# Editing an antibody against a Geodermatophilus zinc finger

The target is a zinc finger from Geodermatophilus: MSAPTVAATVVAARSRAHGPTTALWHAVSLHRPTAEVDGACELTLCGSLARIDVDQPWPTPARDVCPACVVLTR

The starting antibody Fv, numbered sequentially along each chain (H: heavy, L: light, with target residues unprefixed): VH: QVQLKESGPGLVAPSQSLSITCTVSGFSITYYAVNWVRQPPGKGLEWLGMIEFDGSTNYNSALKSRLSISKDNSKSQVFLKMNSLHTDDTARYYCARGTSEGMDYWGQGTTLTVSS VL: DIQMTQSPASLSASVGETVTITCRASGNIYGQLAWYQQKQGKSPQLLVYYASKLADGVPSRFSGSGSGTQYSLKINSLQPEDFGSYYCQHYYSYPLTFGGGTKLEIK

All structures and binding outcomes here are computed predictions, and none has been measured.

1. What's the verdict on H:aspartate 54 to asparagine? Neutral, with predicted binding about unchanged. This CDR-H2 residue only grazes Thr21, and the amide also brushes Leu24, while L:Tyr49 loses its packing on His31. The charge seems to matter little at this edge, and the starting design remains the parent.

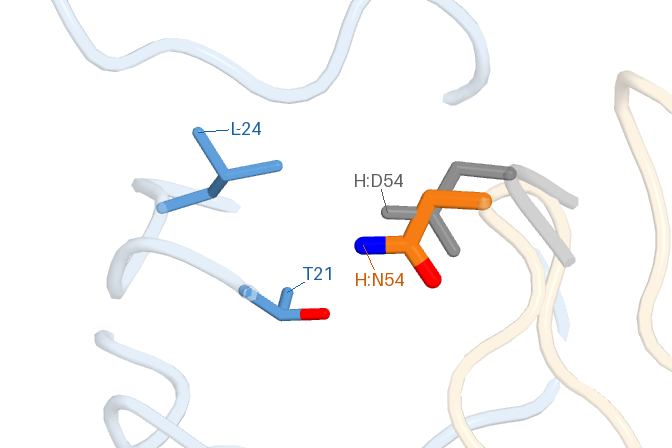
H:aspartate 54 to asparagine beside target Thr21 and Leu24, with the old side chain gray, the new one orange and the target's residues blue. These views use one predicted model apiece and draw its polar contacts as dashes; the discussion ignores those that don't recur across predictions.

2. Can I order L:lysine 53 to serine with L:tyrosine 94 to phenylalanine without worrying about losing binding? Yes, predicted binding holds steady. Either residue at L:53 skims His31. In CDR-L3, L:Phe94 still rests on Leu49 but lacks the hydroxyl that hydrogen-bonded to its backbone. A new bond from H:Glu52 to Ser48 may compensate. Neither edit is kept.

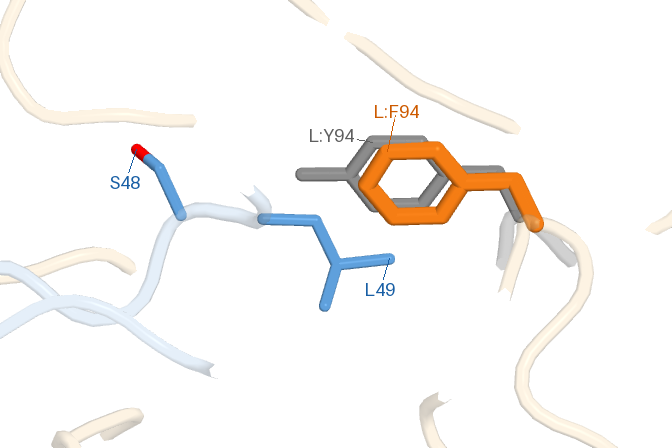
L:tyrosine 94 to phenylalanine beside target Ser48 and Leu49.

3. Is the interaction likely to be reinforced by H:alanine 33 to glutamine? No, it is predicted to be undermined. In CDR-H1, H:Ala33 lies against Gly47 and forms a backbone-to-backbone hydrogen bond with Cys46. The candidate cannot be placed reliably, but so close an approach probably leaves no room for glutamine. Alanine stays.

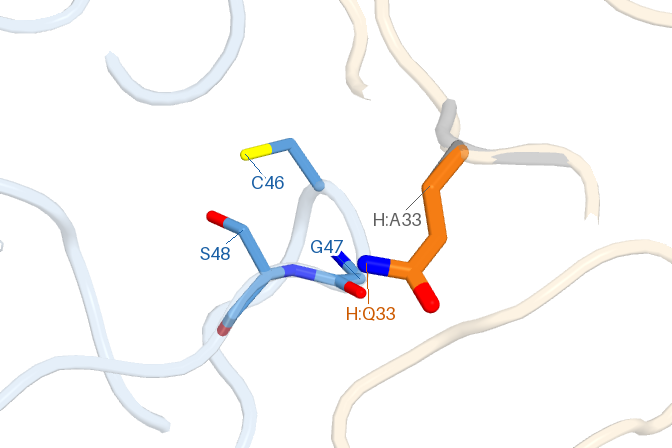
H:alanine 33 to glutamine, overlaid on the parent's pose, with target Cys46, Gly47 and Ser48.

4. Claim: combining H:threonine 99 to aspartate, L:tyrosine 49 to lysine and L:tyrosine 91 to aspartate makes a better binder than the parent. Agree or disagree? Disagree; it is predicted to bind worse. In the parent, H:Thr99 lightly touches Leu43, Thr44, Leu45 and Gly47, framework L:Tyr49 meets His31, and L:Tyr91 covers Leu43. The candidate's pose is uncertain. Burying charges near leucines could be costly, though no single edit can be blamed. All are dropped.

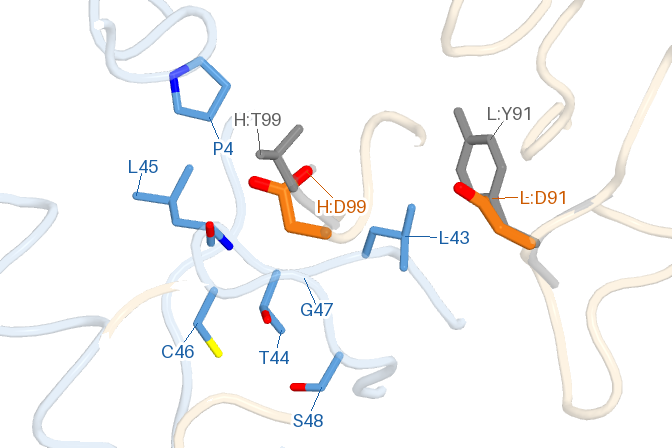
H:threonine 99 to aspartate and L:tyrosine 91 to aspartate, overlaid on the parent's pose, with target Pro4 and Leu43 through Ser48.

5. With H:glutamate 101 to arginine, L:tyrosine 49 to phenylalanine and L:tyrosine 50 to phenylalanine, would you call the result a stronger or weaker binder? Weaker, by prediction. H:Glu101 only brushes Pro4 in the parent, and both tyrosines lean on His31. L:Tyr50, in CDR-L2, also packs against Glu42 and hydrogen-bonds to it. Losing its hydroxyl is one plausible cause, but no dependable pose emerges and the edits are not separated. The parent stands.

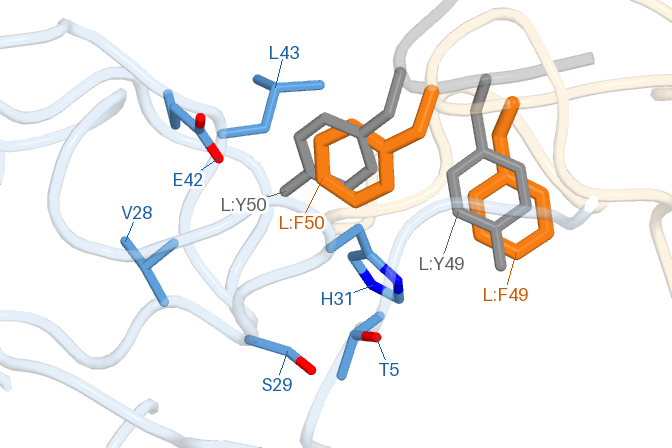
L:tyrosines 49 and 50 to phenylalanine among target Thr5, Val28, Ser29, His31, Glu42 and Leu43.

6. What's the verdict on H:serine 100 to tyrosine with L:tyrosine 50 to histidine? Unfavorable, with weaker predicted binding. H:Ser100, in CDR-H3, pairs its backbone with that of Thr44 and nestles against Leu45. A bulky ring might disrupt that fit, and the shorter histidine might not reach Glu42. Without a reliable pose, both explanations are tentative. Neither edit is kept.

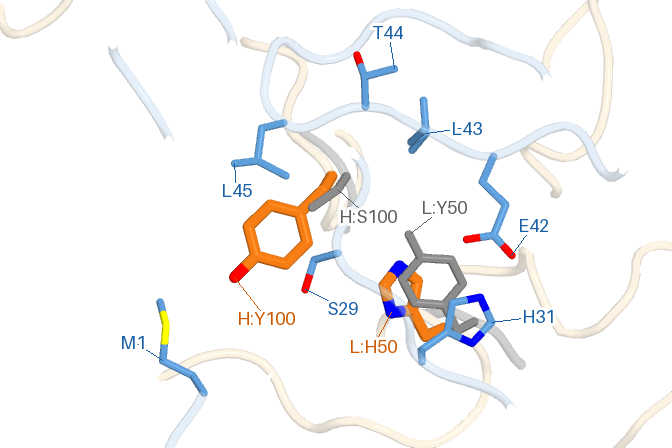
H:serine 100 to tyrosine and L:tyrosine 50 to histidine, with target Met1, Ser29, His31 and Glu42 through Leu45.

7. Can I order L:tyrosine 30 to asparagine without worrying about losing binding? Yes, it is expected to hold steady. The CDR-L1 tyrosine hardly reaches Arg32, while the asparagine hydrogen-bonds to it through its own backbone. That bond brings no evident gain, perhaps because water competes for it. The parent is unchanged.

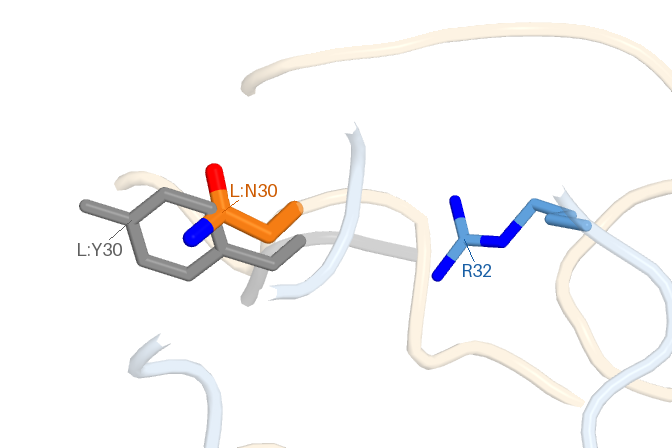
L:tyrosine 30 to asparagine beside target Arg32.

8. Is the interaction likely to be reinforced by L:glycine 31 to tyrosine, L:glutamine 32 to serine and L:tyrosine 92 to asparagine? Yes, it is predicted to be reinforced. Glycine had no lasting contact, whereas L:Tyr31 packs against Arg32, a good partner for an aromatic ring. L:Ser32 keeps glutamine's hydrogen bond to the Cys41 backbone but gives up packing on Glu42. L:Asn92, like the tyrosine, just grazes Cys41 and Leu49. Elsewhere, H:Glu52 trades packing on Ser48 for a hydrogen bond. The credit belongs to the set, and this candidate becomes the parent.

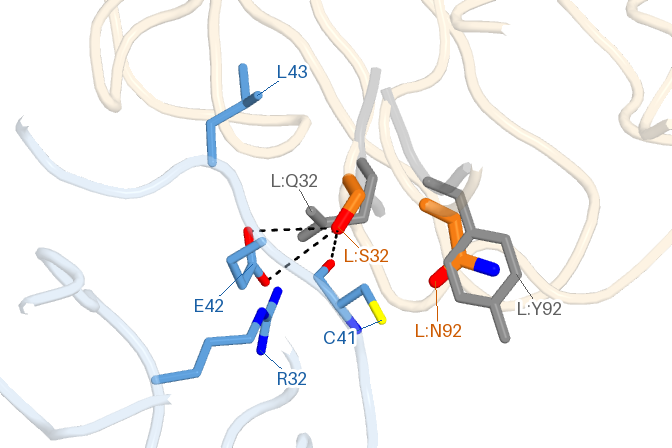
L:glutamine 32 to serine and L:tyrosine 92 to asparagine, with target Arg32, Cys41, Glu42 and Leu43.

9. Claim: H:threonine 99 to serine makes a better binder than the parent. Agree or disagree? Disagree; the two are predicted to be about equal. Both side chains sit loosely by Leu43, Thr44, Leu45 and Gly47, so threonine's methyl group appears to add little. The edit is not adopted here.

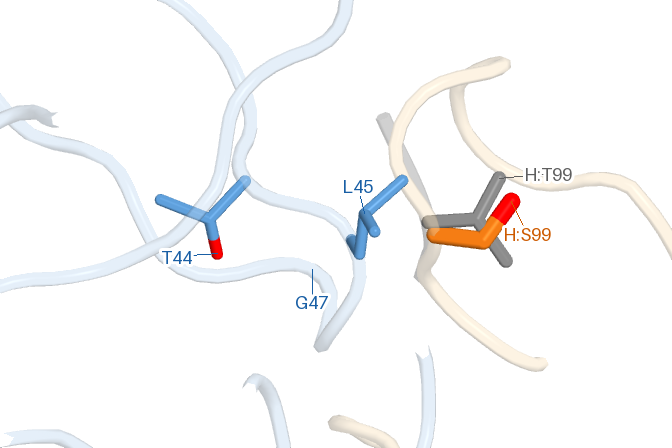
H:threonine 99 to serine near target Thr44, Leu45 and Gly47.

10. If L:tyrosine 30 to asparagine is made in this parent, is the result stronger or weaker? Neither; predicted binding is comparable. The tyrosine now skims Ala40 and Glu42, and asparagine skims Arg32 instead. One faint contact replaces others, and the parent stands.

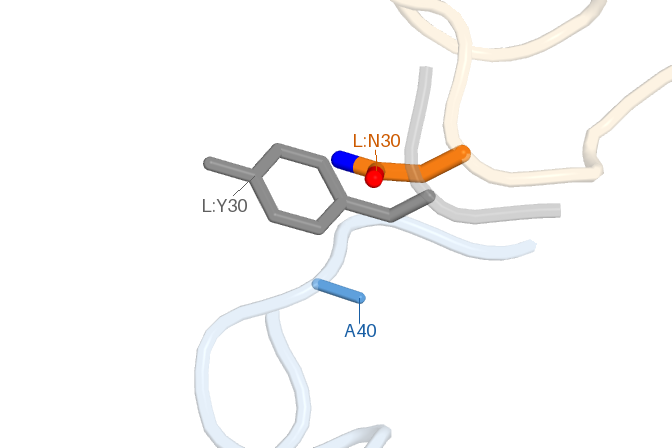
L:tyrosine 30 to asparagine near target Ala40.

11. What's the verdict on H:phenylalanine 53 to tryptophan with L:tyrosine 31 to glutamine? Unfavorable, as modelled binding weakens. H:Phe53, in CDR-H2, fits against Leu24, Cys66, Pro67 and Ala68, and tryptophan loses Leu24. L:Gln31 still packs against Arg32 and adds a hydrogen bond to it. Further bonds link the L:Tyr30 backbone to Arg32 and L:Lys53 to the His31 backbone. These apparently cannot make up for the changed ring contacts at one or both sites. Both edits are dropped.

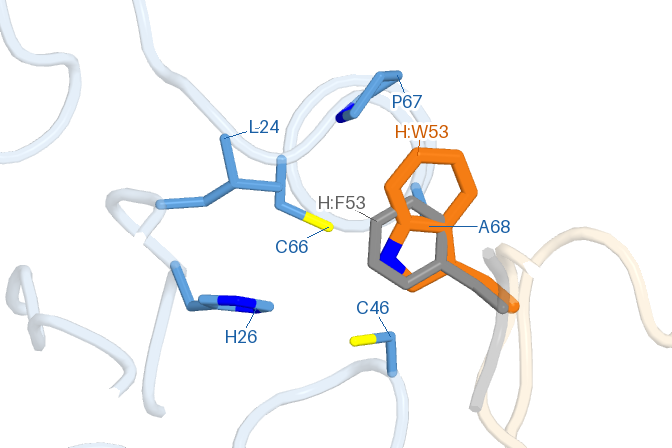
H:phenylalanine 53 to tryptophan among target Leu24, His26, Cys46, Cys66, Pro67 and Ala68.

12. Can I order L:tyrosine 91 to leucine without worrying about losing binding? Yes, binding is predicted to improve. This CDR-L3 position still packs against Leu43, on a target strand. H:Ser100 gains packing on Thr44, and L:Tyr31 gains a hydrogen bond to Glu36. A compact, nonpolar side chain may suit Leu43 better and let neighboring loops settle. This candidate becomes the parent.

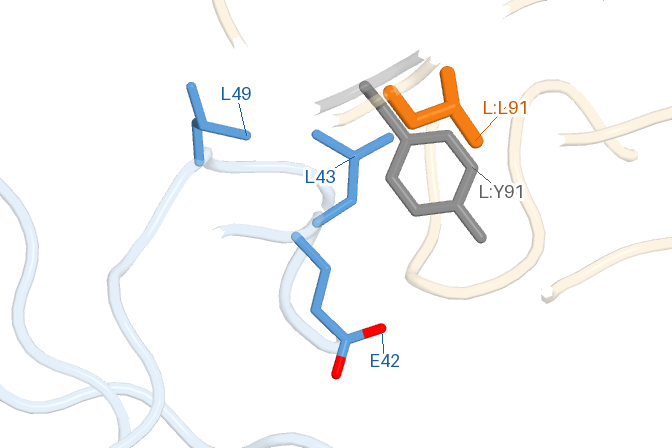
L:tyrosine 91 to leucine, with target Glu42, Leu43 and Leu49.

13. Is the interaction likely to be reinforced by H:threonine 99 to serine together with L:tyrosine 30 to asparagine? Yes, the prediction is that it is reinforced. H:Ser99 keeps the same light contacts, while L:Asn30 gives up tyrosine's packing on Ala40 and brushes Arg32. L:Tyr50 gains hydrogen bonds to Arg32 and Glu42, though the two contacts gained in candidate 12 disappear. Each edit was neutral alone in earlier parents, so the benefit may depend on their pairing or on L:Leu91. The edited residues' own contacts do not explain it. Both are carried forward.

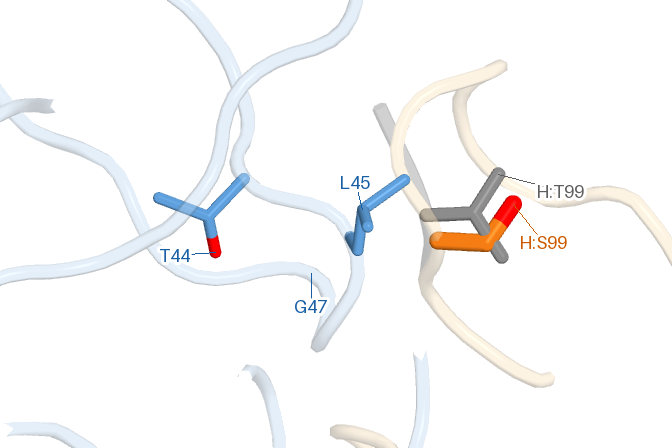
H:threonine 99 to serine beside target Thr44, Leu45 and Gly47.

14. Claim: H:serine 56 to isoleucine with H:glutamate 101 to lysine makes a better binder than the parent. Agree or disagree? Disagree; predicted binding is about equal. In CDR-H2, isoleucine loses serine's hydrogen bond to Thr21 but packs against both Thr21 and His18, possibly an even trade. H:Glu52 also picks up packing on Ser48. Neither charge at H:101 makes a lasting contact. The parent is retained.

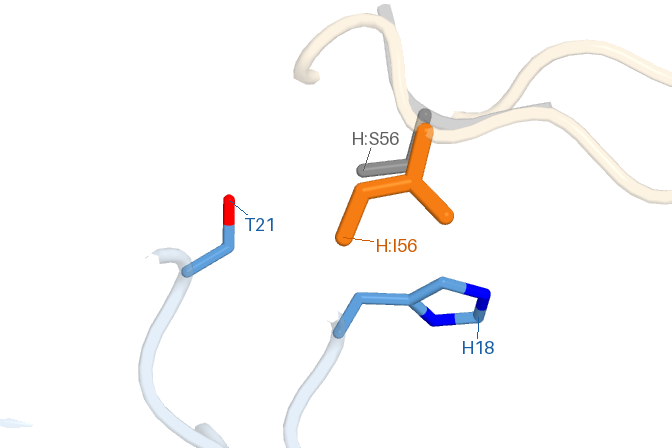
H:serine 56 to isoleucine beside target His18 and Thr21.

15. With L:tyrosine 31 to tryptophan, L:leucine 91 to aspartate and L:tyrosine 94 to phenylalanine, is the result stronger or weaker? Much weaker, by prediction. The parent's residues lie against Arg32, Leu43 and Leu49 respectively, and the candidate finds no trustworthy pose. L:Phe94 was tolerated in candidate 2, whereas L:Asp91 also accompanied the loss in candidate 4. A charge against Leu43 is therefore the leading suspect, although tryptophan may contribute. None is kept.

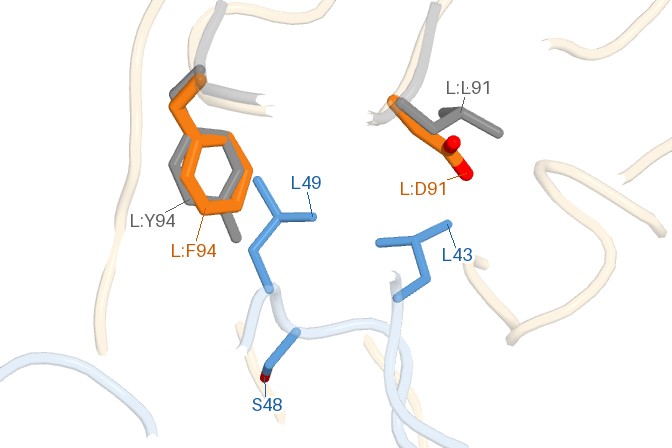
L:tyrosine 94 to phenylalanine and L:leucine 91 to aspartate, overlaid on the parent's pose, with target Leu43, Ser48 and Leu49.

The best design is candidate 13, which carries H:Ser99, L:Asn30, L:Tyr31, L:Ser32, L:Leu91 and L:Asn92 and is predicted to bind far better than the start: VH: QVQLKESGPGLVAPSQSLSITCTVSGFSITYYAVNWVRQPPGKGLEWLGMIEFDGSTNYNSALKSRLSISKDNSKSQVFLKMNSLHTDDTARYYCARGSSEGMDYWGQGTTLTVSS VL: DIQMTQSPASLSASVGETVTITCRASGNINYSLAWYQQKQGKSPQLLVYYASKLADGVPSRFSGSGSGTQYSLKINSLQPEDFGSYYCQHLNSYPLTFGGGTKLEIK

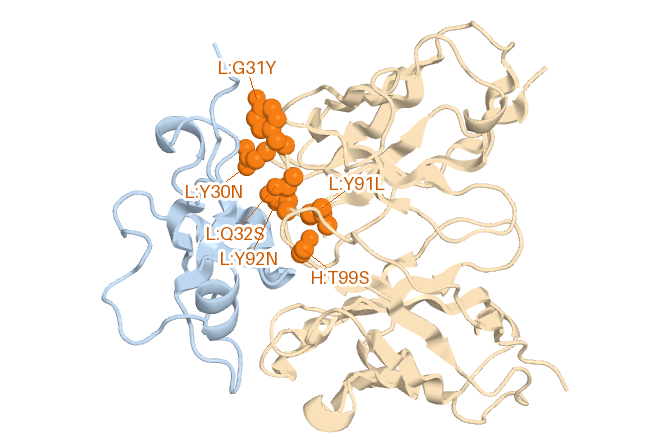
The final complex, with the target pale blue, the binder pale orange and side chains that differ from the start as orange spheres.

The predictions favor small residues where the backbones meet: H:Ala33 at Cys46 and Gly47, and H:Ser100 at Thr44 and Leu45. They favor leucine over tyrosine at L:91, against Leu43. Aromatic rings carry much of the rest, with H:Phe53 at Leu24 and Cys66 through Ala68, L:Tyr31 at Arg32, and L:Tyr94 at Leu49. L:Tyr50 lies against His31 and bonds to Arg32 and Glu42, which suggests keeping its hydroxyl. H:Tyr31 and H:Tyr32 cover the helix around Leu72, though neither was varied. H:54 appears tolerant, as do H:56 and H:101 when changed together.

The predictions argue against glutamine at H:33. Less certainly, because these edits came in groups, they also disfavor charge near Leu43, bulk at H:100, replacing L:Tyr50, and swapping out the rings at H:53 and L:31, even when new hydrogen bonds result.